Scientist: The target is a DUF2507 domain-containing protein from Lactobacillaceae: MEVKFYQQLLADDTSTSILGYEVLRDILIPELTGENKTILYWAGKRLAREIFLDKSEDLASFFEKAGWGSLKAGKAKKNQQLFELSGKIIKLRQQNIKQADFLLEAGFLAETLQNQTGCVTEAIIKDNDSHNGKIIFLVQQDPSLPLDAAVRPDKPPLRFTSASEKGLGQK

The starting binder is a nanobody: QWQLVESGGGLVQAGGSLRLSCTASGFTGPPDYMGWYRQTAGNEREWVAFIFLLGLTNYADSVKGRFTISRDNAKNTVYLQMNSLKPEDTAVYYCAAYYFDRDGASWGQGTPVTVSS

A model of the two together, with the target as the first chain:
């Protein structure tokens, strides 16, 4: 994957059409996957190997820029972390799409955190709260299960320019 | 090529219980994903439950609270405990397993479950 192209897209201030996104996400992709929606989780993990985010704060920035919604870290306990996904597109999909799925986002989230920490990482959709316009992901890691070095990304990371950062990379 | 071997299907009366099992063989390590699907006559295959390597699970709404999925990673085996069975649970149940880094997916041959009223 040519990271320079995607880096240029981050600098582009042009809005993406919500109609264009929805046609692909909720009509075309389900038609291609058919009855096996679990493919979307694995597709999300593969996407995170192509779009490598090496800083944890870049997850929320990527979700916003990609039009996936507003992602916030929630409660944490031993080896588990909740994430909340919300925003206009989330509410619209929950209200208007029968059985809207969020497995692509779960897989991307899991693989991104795995790449950043080096620990086996999994995610599920813990709660689909359409009443409050939220999706809750549960992420689980096992620090005792180290990754095989061969599965780590060898691609340059996609970098976001943060107003609060001085150019020293966070990992 | 690795294979899945299912067992535990059969005939049971409504309200009864069955325990399905499925063993993945031909690999040395546990799959990243193991799950159960079912198919009724004239319908598409329906997801029932899955369990990840670290033990995270999820269930279809139609079985939540009645079915429990579990796995034994040392034996590369997944189990589906089916309680409070209903005639609507009548289907052929298929085991599935997936190795993400090898892009390897496989299905079992299916085990029929019949729930009589």
């Amino acid at each position: 994957m040519e990271v320079k192209f995607y880096q240029q897209l981050l600098a582009d201030d042009t809005s993406t059409s919500i109609l264009g996104y929805e046609v692909l996400r909720d009509i075309l992709i389900p038609e291609l996957t058919g009855e096996n929606k679990t493919i979307l989780y694995w597709a999300g993990k593969r996407l995170a190997r192509e779009i490598f985010l090496d800083k944890s704060e870049d997850l929320a920035s990527f979700f916003e820029k990609a039009g996936w919604g507003s992602l916030k870290a929630g409660k944490a306990k031993k080896n588990q972390q909740l994430f909340e996904l919300s925003g206009k597109i989330i509410k619209l999909r929950q209200q208007n799409i029968k059985q809207a799925d969020f497995l692509l986002e779960a897989g991307f989230l899991a693989e991104t955190l795995q790449n950043q920490t080096g620990c086996v990482t999994e995610a599920i959709i813990k709660d689909n709260d359409s009443h409050n316009g939220k999706i809750i992901f549960l992420v689980q890691q096992d620090p005792s299960l180290p990754l095989d070095a061969a599965v780590r990304p060898d691609k340059p990371p996609l970098r976001f320019t943060s107003a609060s950062e001085k150019g020293l990379g966070q990992k | 090529q690795w294979q899945l071997v299912e067992s535990g299907g059969g005939l049971v009366q409504a309200g009864g219980s069955l325990r399905l099992s499925c063993t993945a063989s031909g690999f040395t390590g546990p799959p990243d994903y193991m799950g159960w699907y079912r198919q009724t006559a004239g319908n598409e295959r329906e997801w029932v439950a899955f369990i990840f390597l670290l033990g995270l699970t999820n269930y279809a709404d139609s079985v939540k609270g009645r079915f429990t999925i579990s796995r034994d990673n040392a034996k590369n085996t997944v189990y589906l405990q089916m309680n409070s069975l209903k005639p609507e649970d009548t289907a052929v149940y298929y085991c599935a397993a997936y190795y993400f880094d090898r892009d390897g997916a496989s299905w079992g041959q299916g085990t029929p479950v019949t729930v009589s009223s």

Where do they meet?

Colleague: At a helical patch of the target around Trp42, Lys45, Arg46 and Arg49, and at strands carrying Glu122, Ile124 and Gln140. The binder's CDR3 covers the helical patch with aromatic and acidic residues, while CDR2 lies mainly against the strands. Numbering is sequential along each chain, not an antibody scheme. All structures and binding changes here are computed predictions, unconfirmed by measurement.

Scientist: With the starting design as the current lead, what does G55P+L56K do?

Colleague: Predicted binding is much weaker. In CDR2, Leu56 rests on the target's Glu122, Ala123, Ile124 and Gln140, while Gly55 only grazes Glu122. Proline may restrict the loop and lysine may suit that surface poorly, but the variant has no reliable pose.

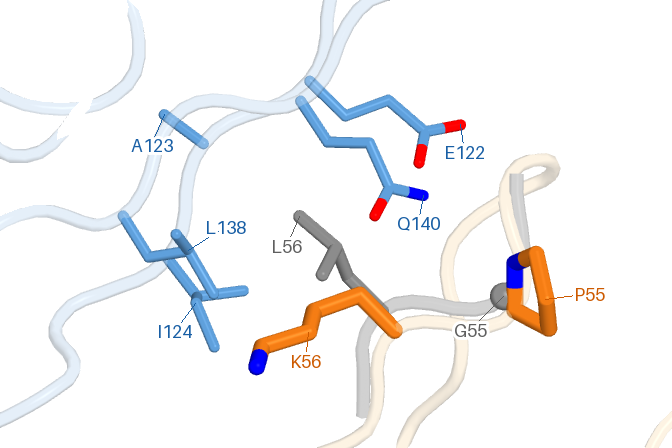
G55P+L56K laid onto the earlier pose near target Glu122 and Ile124, with old side chains gray, new ones orange and target residues blue. Throughout, dashed lines are the polar contacts of just the one model drawn; the text goes by what most predictions agree on, which may be fewer bonds.

Scientist: What about F52L+Y98R?

Colleague: It is predicted to weaken binding greatly. Binder Phe52 spans the target's Tyr41, Trp42, Glu122 and Ile124, whereas leucine reaches only Tyr41 and Glu122. In CDR3, Arg98 still meets target Trp42, but target Arg46 loses its hydrogen bond from this position and its salt bridge with binder Asp103.

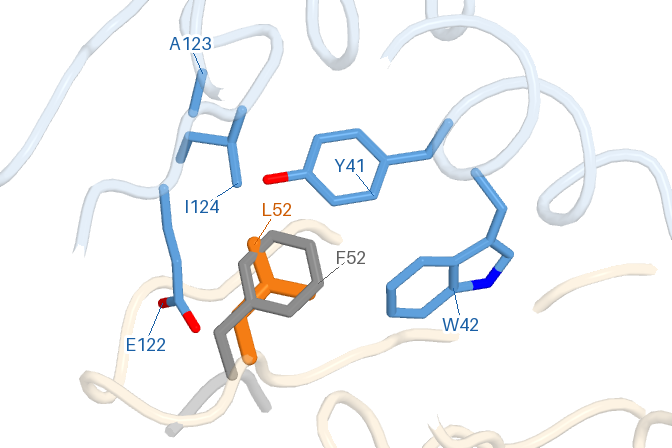
F52L beside target Tyr41, Trp42, Glu122 and Ile124.

Scientist: And F52M+F100S?

Colleague: Predicted binding is sharply reduced. Methionine also loses target Trp42 and Ile124. Binder Phe100 lies against target Trp42, Lys45, Arg46 and Arg49, but the small serine holds none of them, and the salt bridges from binder Asp101 and Asp103 disappear.

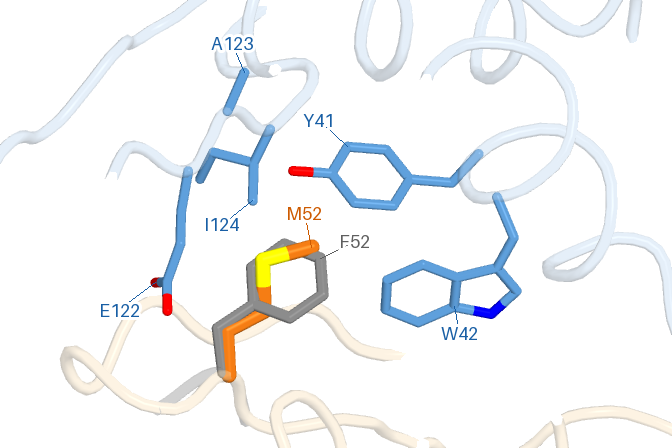
F52M beside target Tyr41, Trp42, Glu122 and Ile124.

Scientist: How does F50M+L56V fare?

Colleague: Predicted binding is far weaker, with no dependable pose. Both original CDR2 residues touch target Ile124, so the replacements may cover this hydrophobic spot less well.

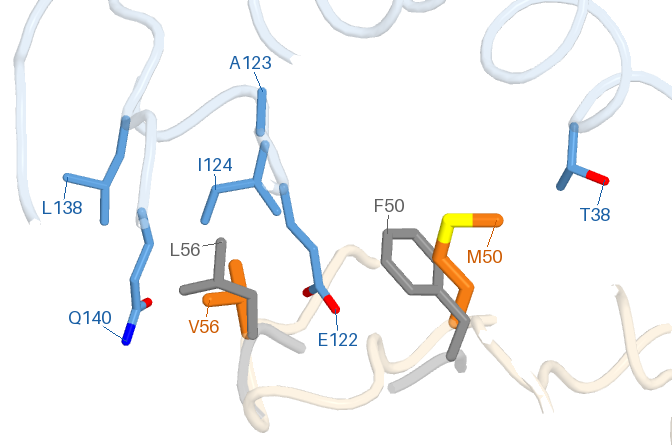
F50M+L56V near target Thr38, Glu122 and Ile124.

Scientist: The next step is F52I+F100D.

Colleague: That is predicted to weaken binding severely, and the binder cannot be placed confidently. It removes two rings that contact target Trp42. Aspartate might seem suited to the basic helix, but it offers little packing surface.

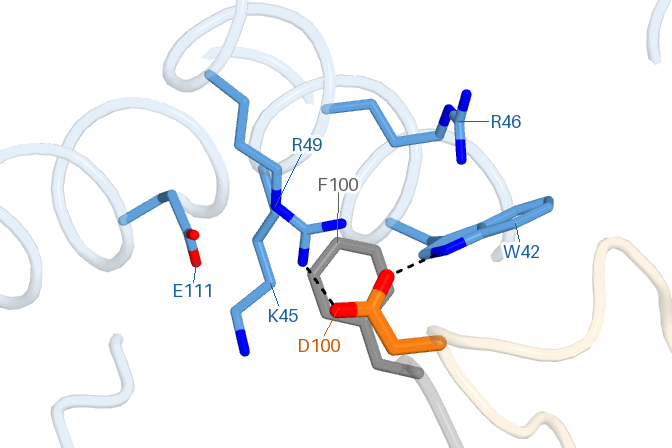
F100D among target Trp42, Lys45, Arg46 and Arg49.

Scientist: What happens with Y98H+D103N?

Colleague: Predicted binding is greatly reduced. Binder His98 keeps target Trp42 but drops the hydrogen bond to Arg46, and neutral Asn103 cannot form aspartate's salt bridge with that arginine. Binder Phe50 and Phe52 also leave target Ile124, while new contacts to Thr38 suggest a shifted fit.

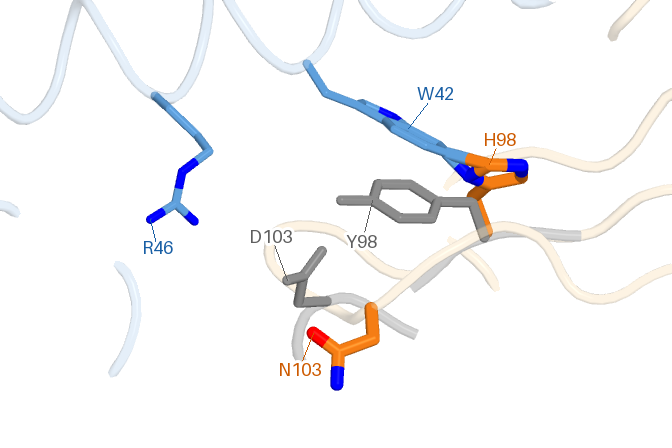
Y98H+D103N beside target Trp42 and Arg46.

Scientist: And with F52I+L56Y?

Colleague: Predicted binding is much weaker. CDR2 loses the ring bridging helix and strand, and gains a bulky one where leucine meets the strands. Without a trustworthy pose, neither replacement can be singled out.

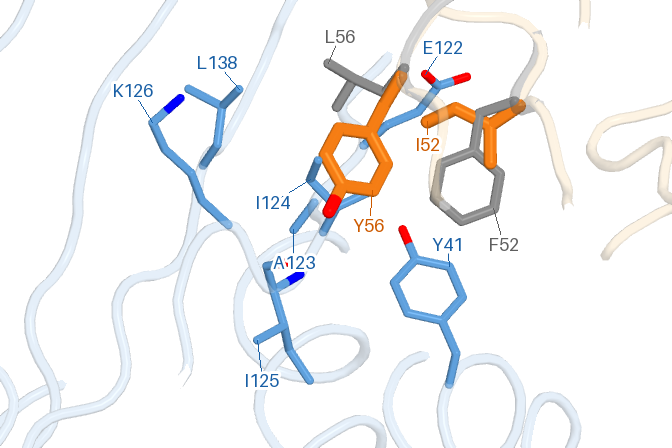
F52I+L56Y laid onto the earlier pose near target Tyr41, Glu122 and Ile124.

Scientist: What does Y33F+Y98F do?

Colleague: It is predicted to weaken binding greatly. Both tyrosines, in CDR1 and CDR3, lean on target Trp42, and Tyr98 also bonds to target Arg46. Only two hydroxyls are removed, yet no reliable pose emerges to explain the effect.

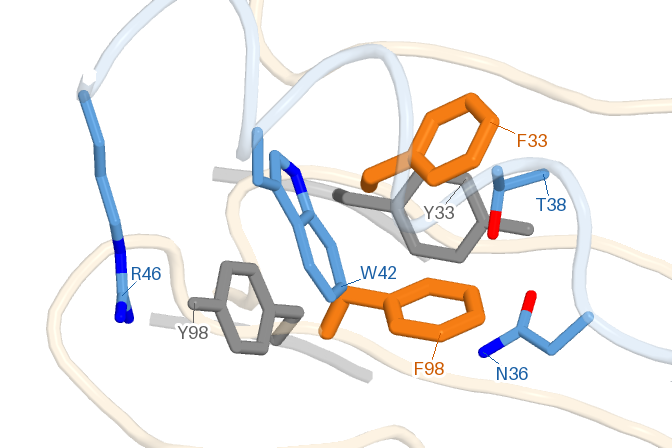
Y33F+Y98F near target Thr38, Trp42 and Arg46.

Scientist: How about F52N+L54N?

Colleague: Predicted binding is sharply reduced, and the placement is uncertain. Binder Leu54 normally nestles against target Val120, Glu122 and Gln140 through Asp142. Two small polar amides probably cannot replace the hydrophobic packing of that leucine and Phe52.

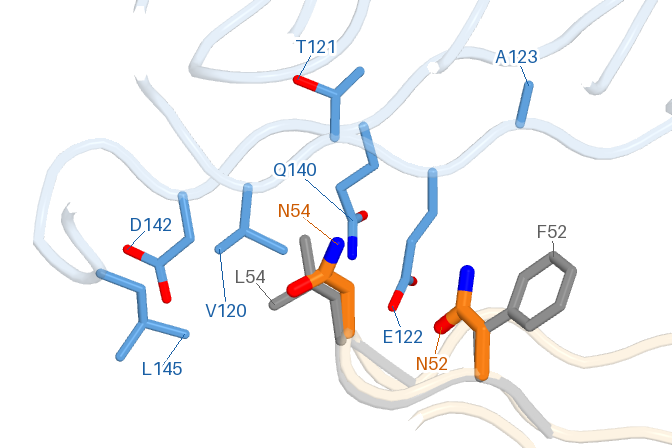
F52N+L54N laid onto the earlier pose near target Val120, Glu122 and Gln140.

Scientist: And T57A+A105W?

Colleague: Predicted binding is stronger, and this becomes the current lead. Binder position 57 grazes target Ile124 either way. In CDR3, Ala105 has no lasting contact, whereas tryptophan brushes target Asn36, Thr38 and Trp42. Binder Asp101 loses its contact with target Val151. The added surface may help, though the contacts are light and neither replacement is tested alone.

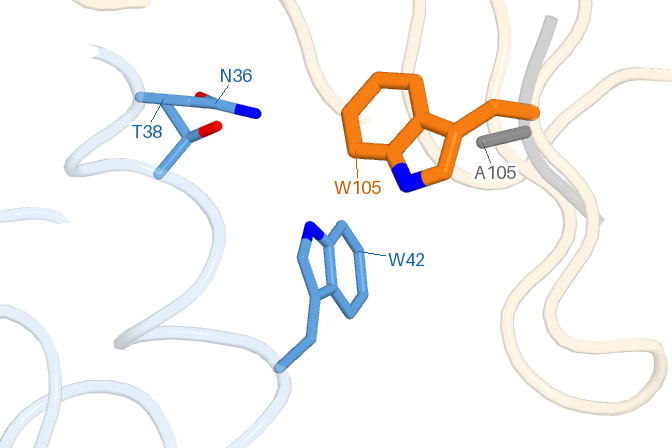
A105W beside target Asn36, Thr38 and Trp42.

Scientist: From there, what does G55R+Y98W do?

Colleague: Predicted binding is far weaker. Binder Arg55 only skims target Glu122, while Trp98 stays on target Trp42 without bonding to Arg46. The larger ring may fit poorly, or the loop may need glycine's flexibility; the contacts do not settle it.

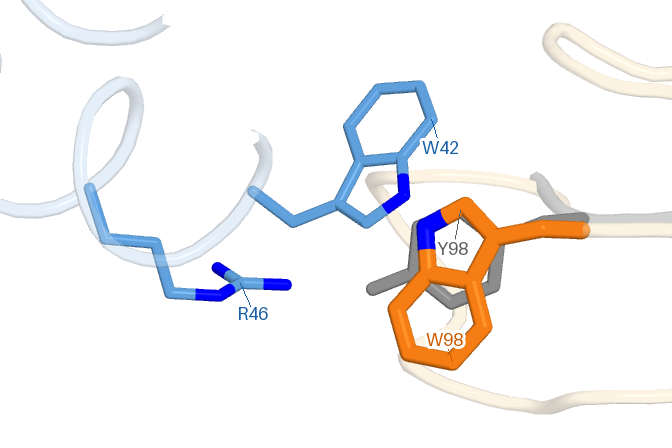
Y98W beside target Trp42 and Arg46.

Scientist: What about L54I alone?

Colleague: Predicted binding is improved, so the replacement joins the current lead. Isoleucine keeps packing against target Val120, Glu122, Gln140 and Asp142, though CDR2 loses its backbone hydrogen bonds to Glu122 and binder Phe52 leaves target Ile124. Binder Tyr37 gains a hydrogen bond to target Thr38. Branching nearer the backbone may seat the loop differently, but the contacts give no clear explanation.

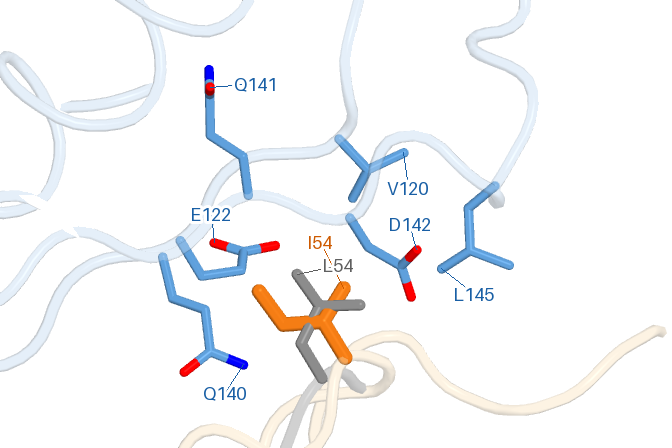
L54I among target Val120, Glu122, Gln140 and Asp142.

Scientist: And R102E?

Colleague: Predicted binding is essentially unchanged, and the current lead keeps arginine. Neither side chain at this CDR3 position steadily touches the target, probably explaining why charge reversal matters so little.

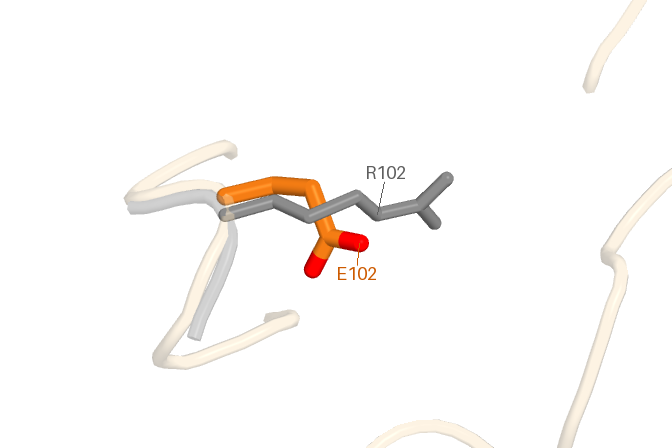
R102E, with no target residue close enough to draw.

Scientist: The next step is D32G+F100R.

Colleague: Predicted binding is reduced. Glycine gives up CDR1 Asp32's light touch on target Trp42. Binder Arg100 gains a salt bridge with target Glu111, but loses the ring's packing and brings positive charge near target Lys45 and Arg49, which plausibly outweighs the gain.

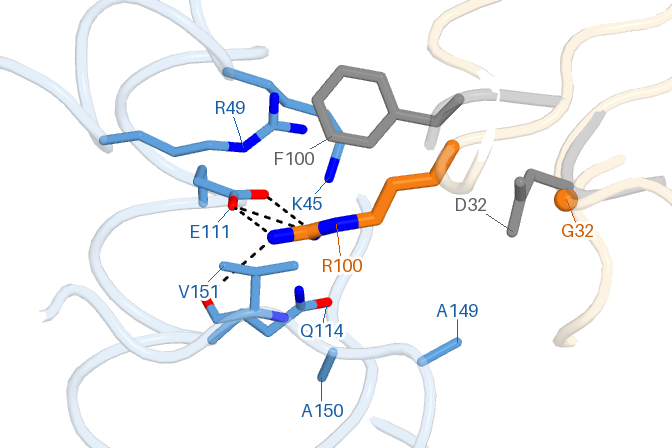
D32G+F100R with target Lys45, Arg49 and Glu111.

Scientist: What does L56Y do by itself?

Colleague: It is predicted to weaken binding greatly, leaving no dependable pose even with binder Phe52 intact. The strand surface around target Ala123 and Ile124 seems to suit leucine's shape better than a larger ring.

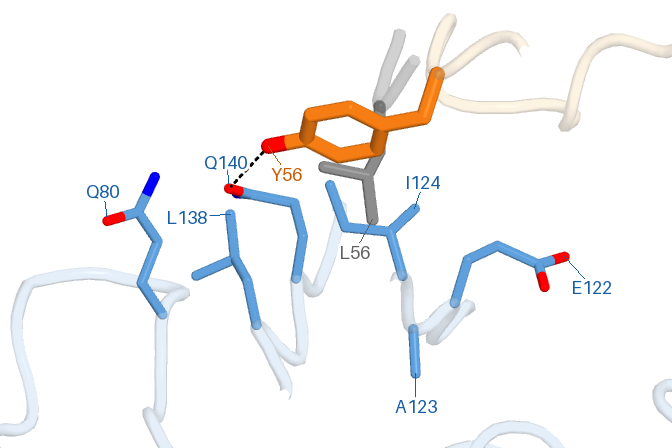
L56Y near target Glu122, Ala123, Ile124 and Gln140.

Scientist: And Y98K?

Colleague: Predicted binding is much weaker. Lysine still touches target Trp42, but target Arg46 loses the tyrosine's hydrogen bond, its contacts with binder Phe100 and its packing with binder Asp103. A flexible cation in place of a ring may unsettle CDR3 against this basic helix.

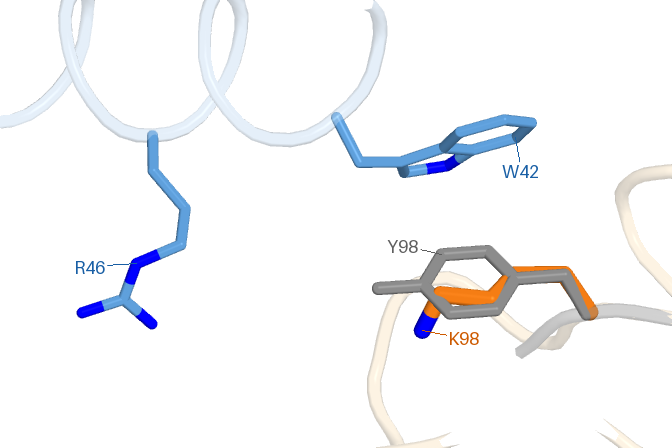
Y98K beside target Trp42 and Arg46.

Scientist: How does I54Y+N58I fare?

Colleague: Predicted binding is severely reduced, with no reliable placement. Tyrosine may crowd the isoleucine's site by target Val120. An isoleucine side chain also cannot reproduce binder Asn58's hydrogen bond to the backbone of target Ile125.

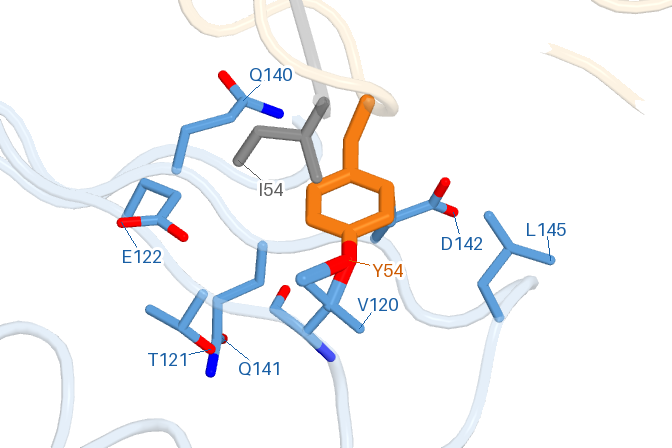
I54Y among target Val120, Glu122, Gln140 and Asp142.

Scientist: What about Y33E+Y98F?

Colleague: It is predicted to strengthen binding and becomes the current lead. Where binder Tyr33 simply leans on target Trp42, glutamate packs against and hydrogen-bonds to both Thr38 and Trp42. Binder Phe98 keeps target Trp42 but gives up the Arg46 bond. Binder Tyr37 switches its hydrogen bond to target Lys37's backbone, and binder Ile54 loses its backbone bond to target Gln140. Since Y98F fares badly alongside Y33F, glutamate is the likelier source of the gain, though that comparison involves different leads.

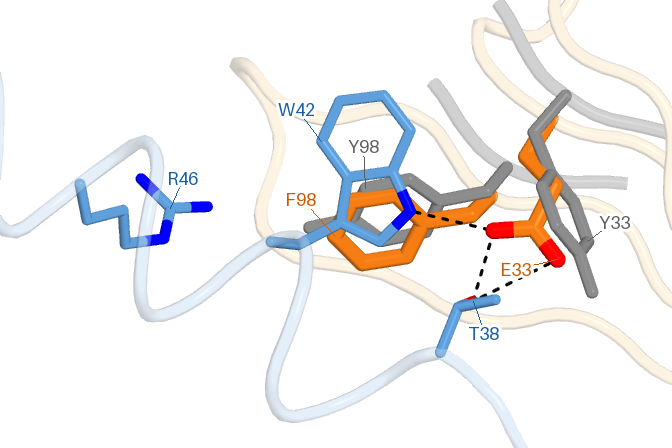
Y33E+Y98F beside target Thr38, Trp42 and Arg46.

Scientist: Which design is best overall?

Colleague: The one carrying Y33E+L54I+T57A+Y98F+A105W. Its predicted binding is far stronger than the starting design's, with a confidently modelled interface. Its sequence is: QWQLVESGGGLVQAGGSLRLSCTASGFTGPPDEMGWYRQTAGNEREWVAFIFLIGLANYADSVKGRFTISRDNAKNTVYLQMNSLKPEDTAVYYCAAFYFDRDGWSWGQGTPVTVSS

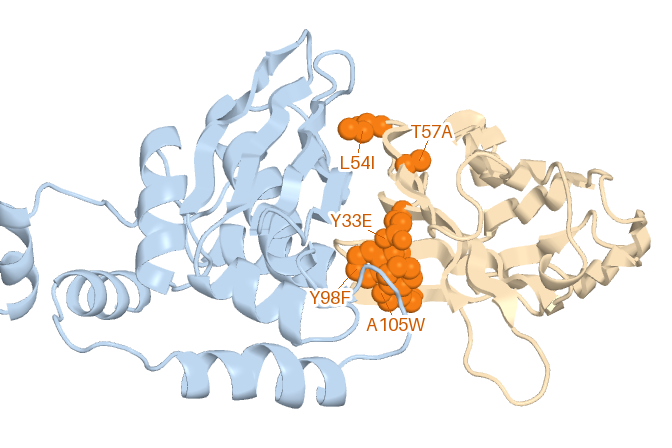
The final complex, with the target pale blue, the binder pale orange and side chains that differ from the start as orange spheres.

Scientist: So what does this target want from a binder?

Colleague: The predictions favor aromatic rings at binder positions 52, 98 and 100, gathered around target Trp42, with a hydrogen-bonding glutamate at 33. Binder Asp101 and Asp103 pair with target Arg49 and Arg46, and tryptophan at 105 may add useful surface by target Asn36. Along the strands, they favor closely fitting hydrophobic binder residues, namely Phe50, Ile54 and Leu56, with Asn58 bonding to the target backbone.

They disfavor positive charge at binder positions 98 and 100, nonaromatic replacements at 52, and tyrosine at 56. The evidence is clearest for isoleucine over leucine at 54, and against tyrosine at 56 and lysine at 98; the other preferences rest on paired replacements or modelled contacts.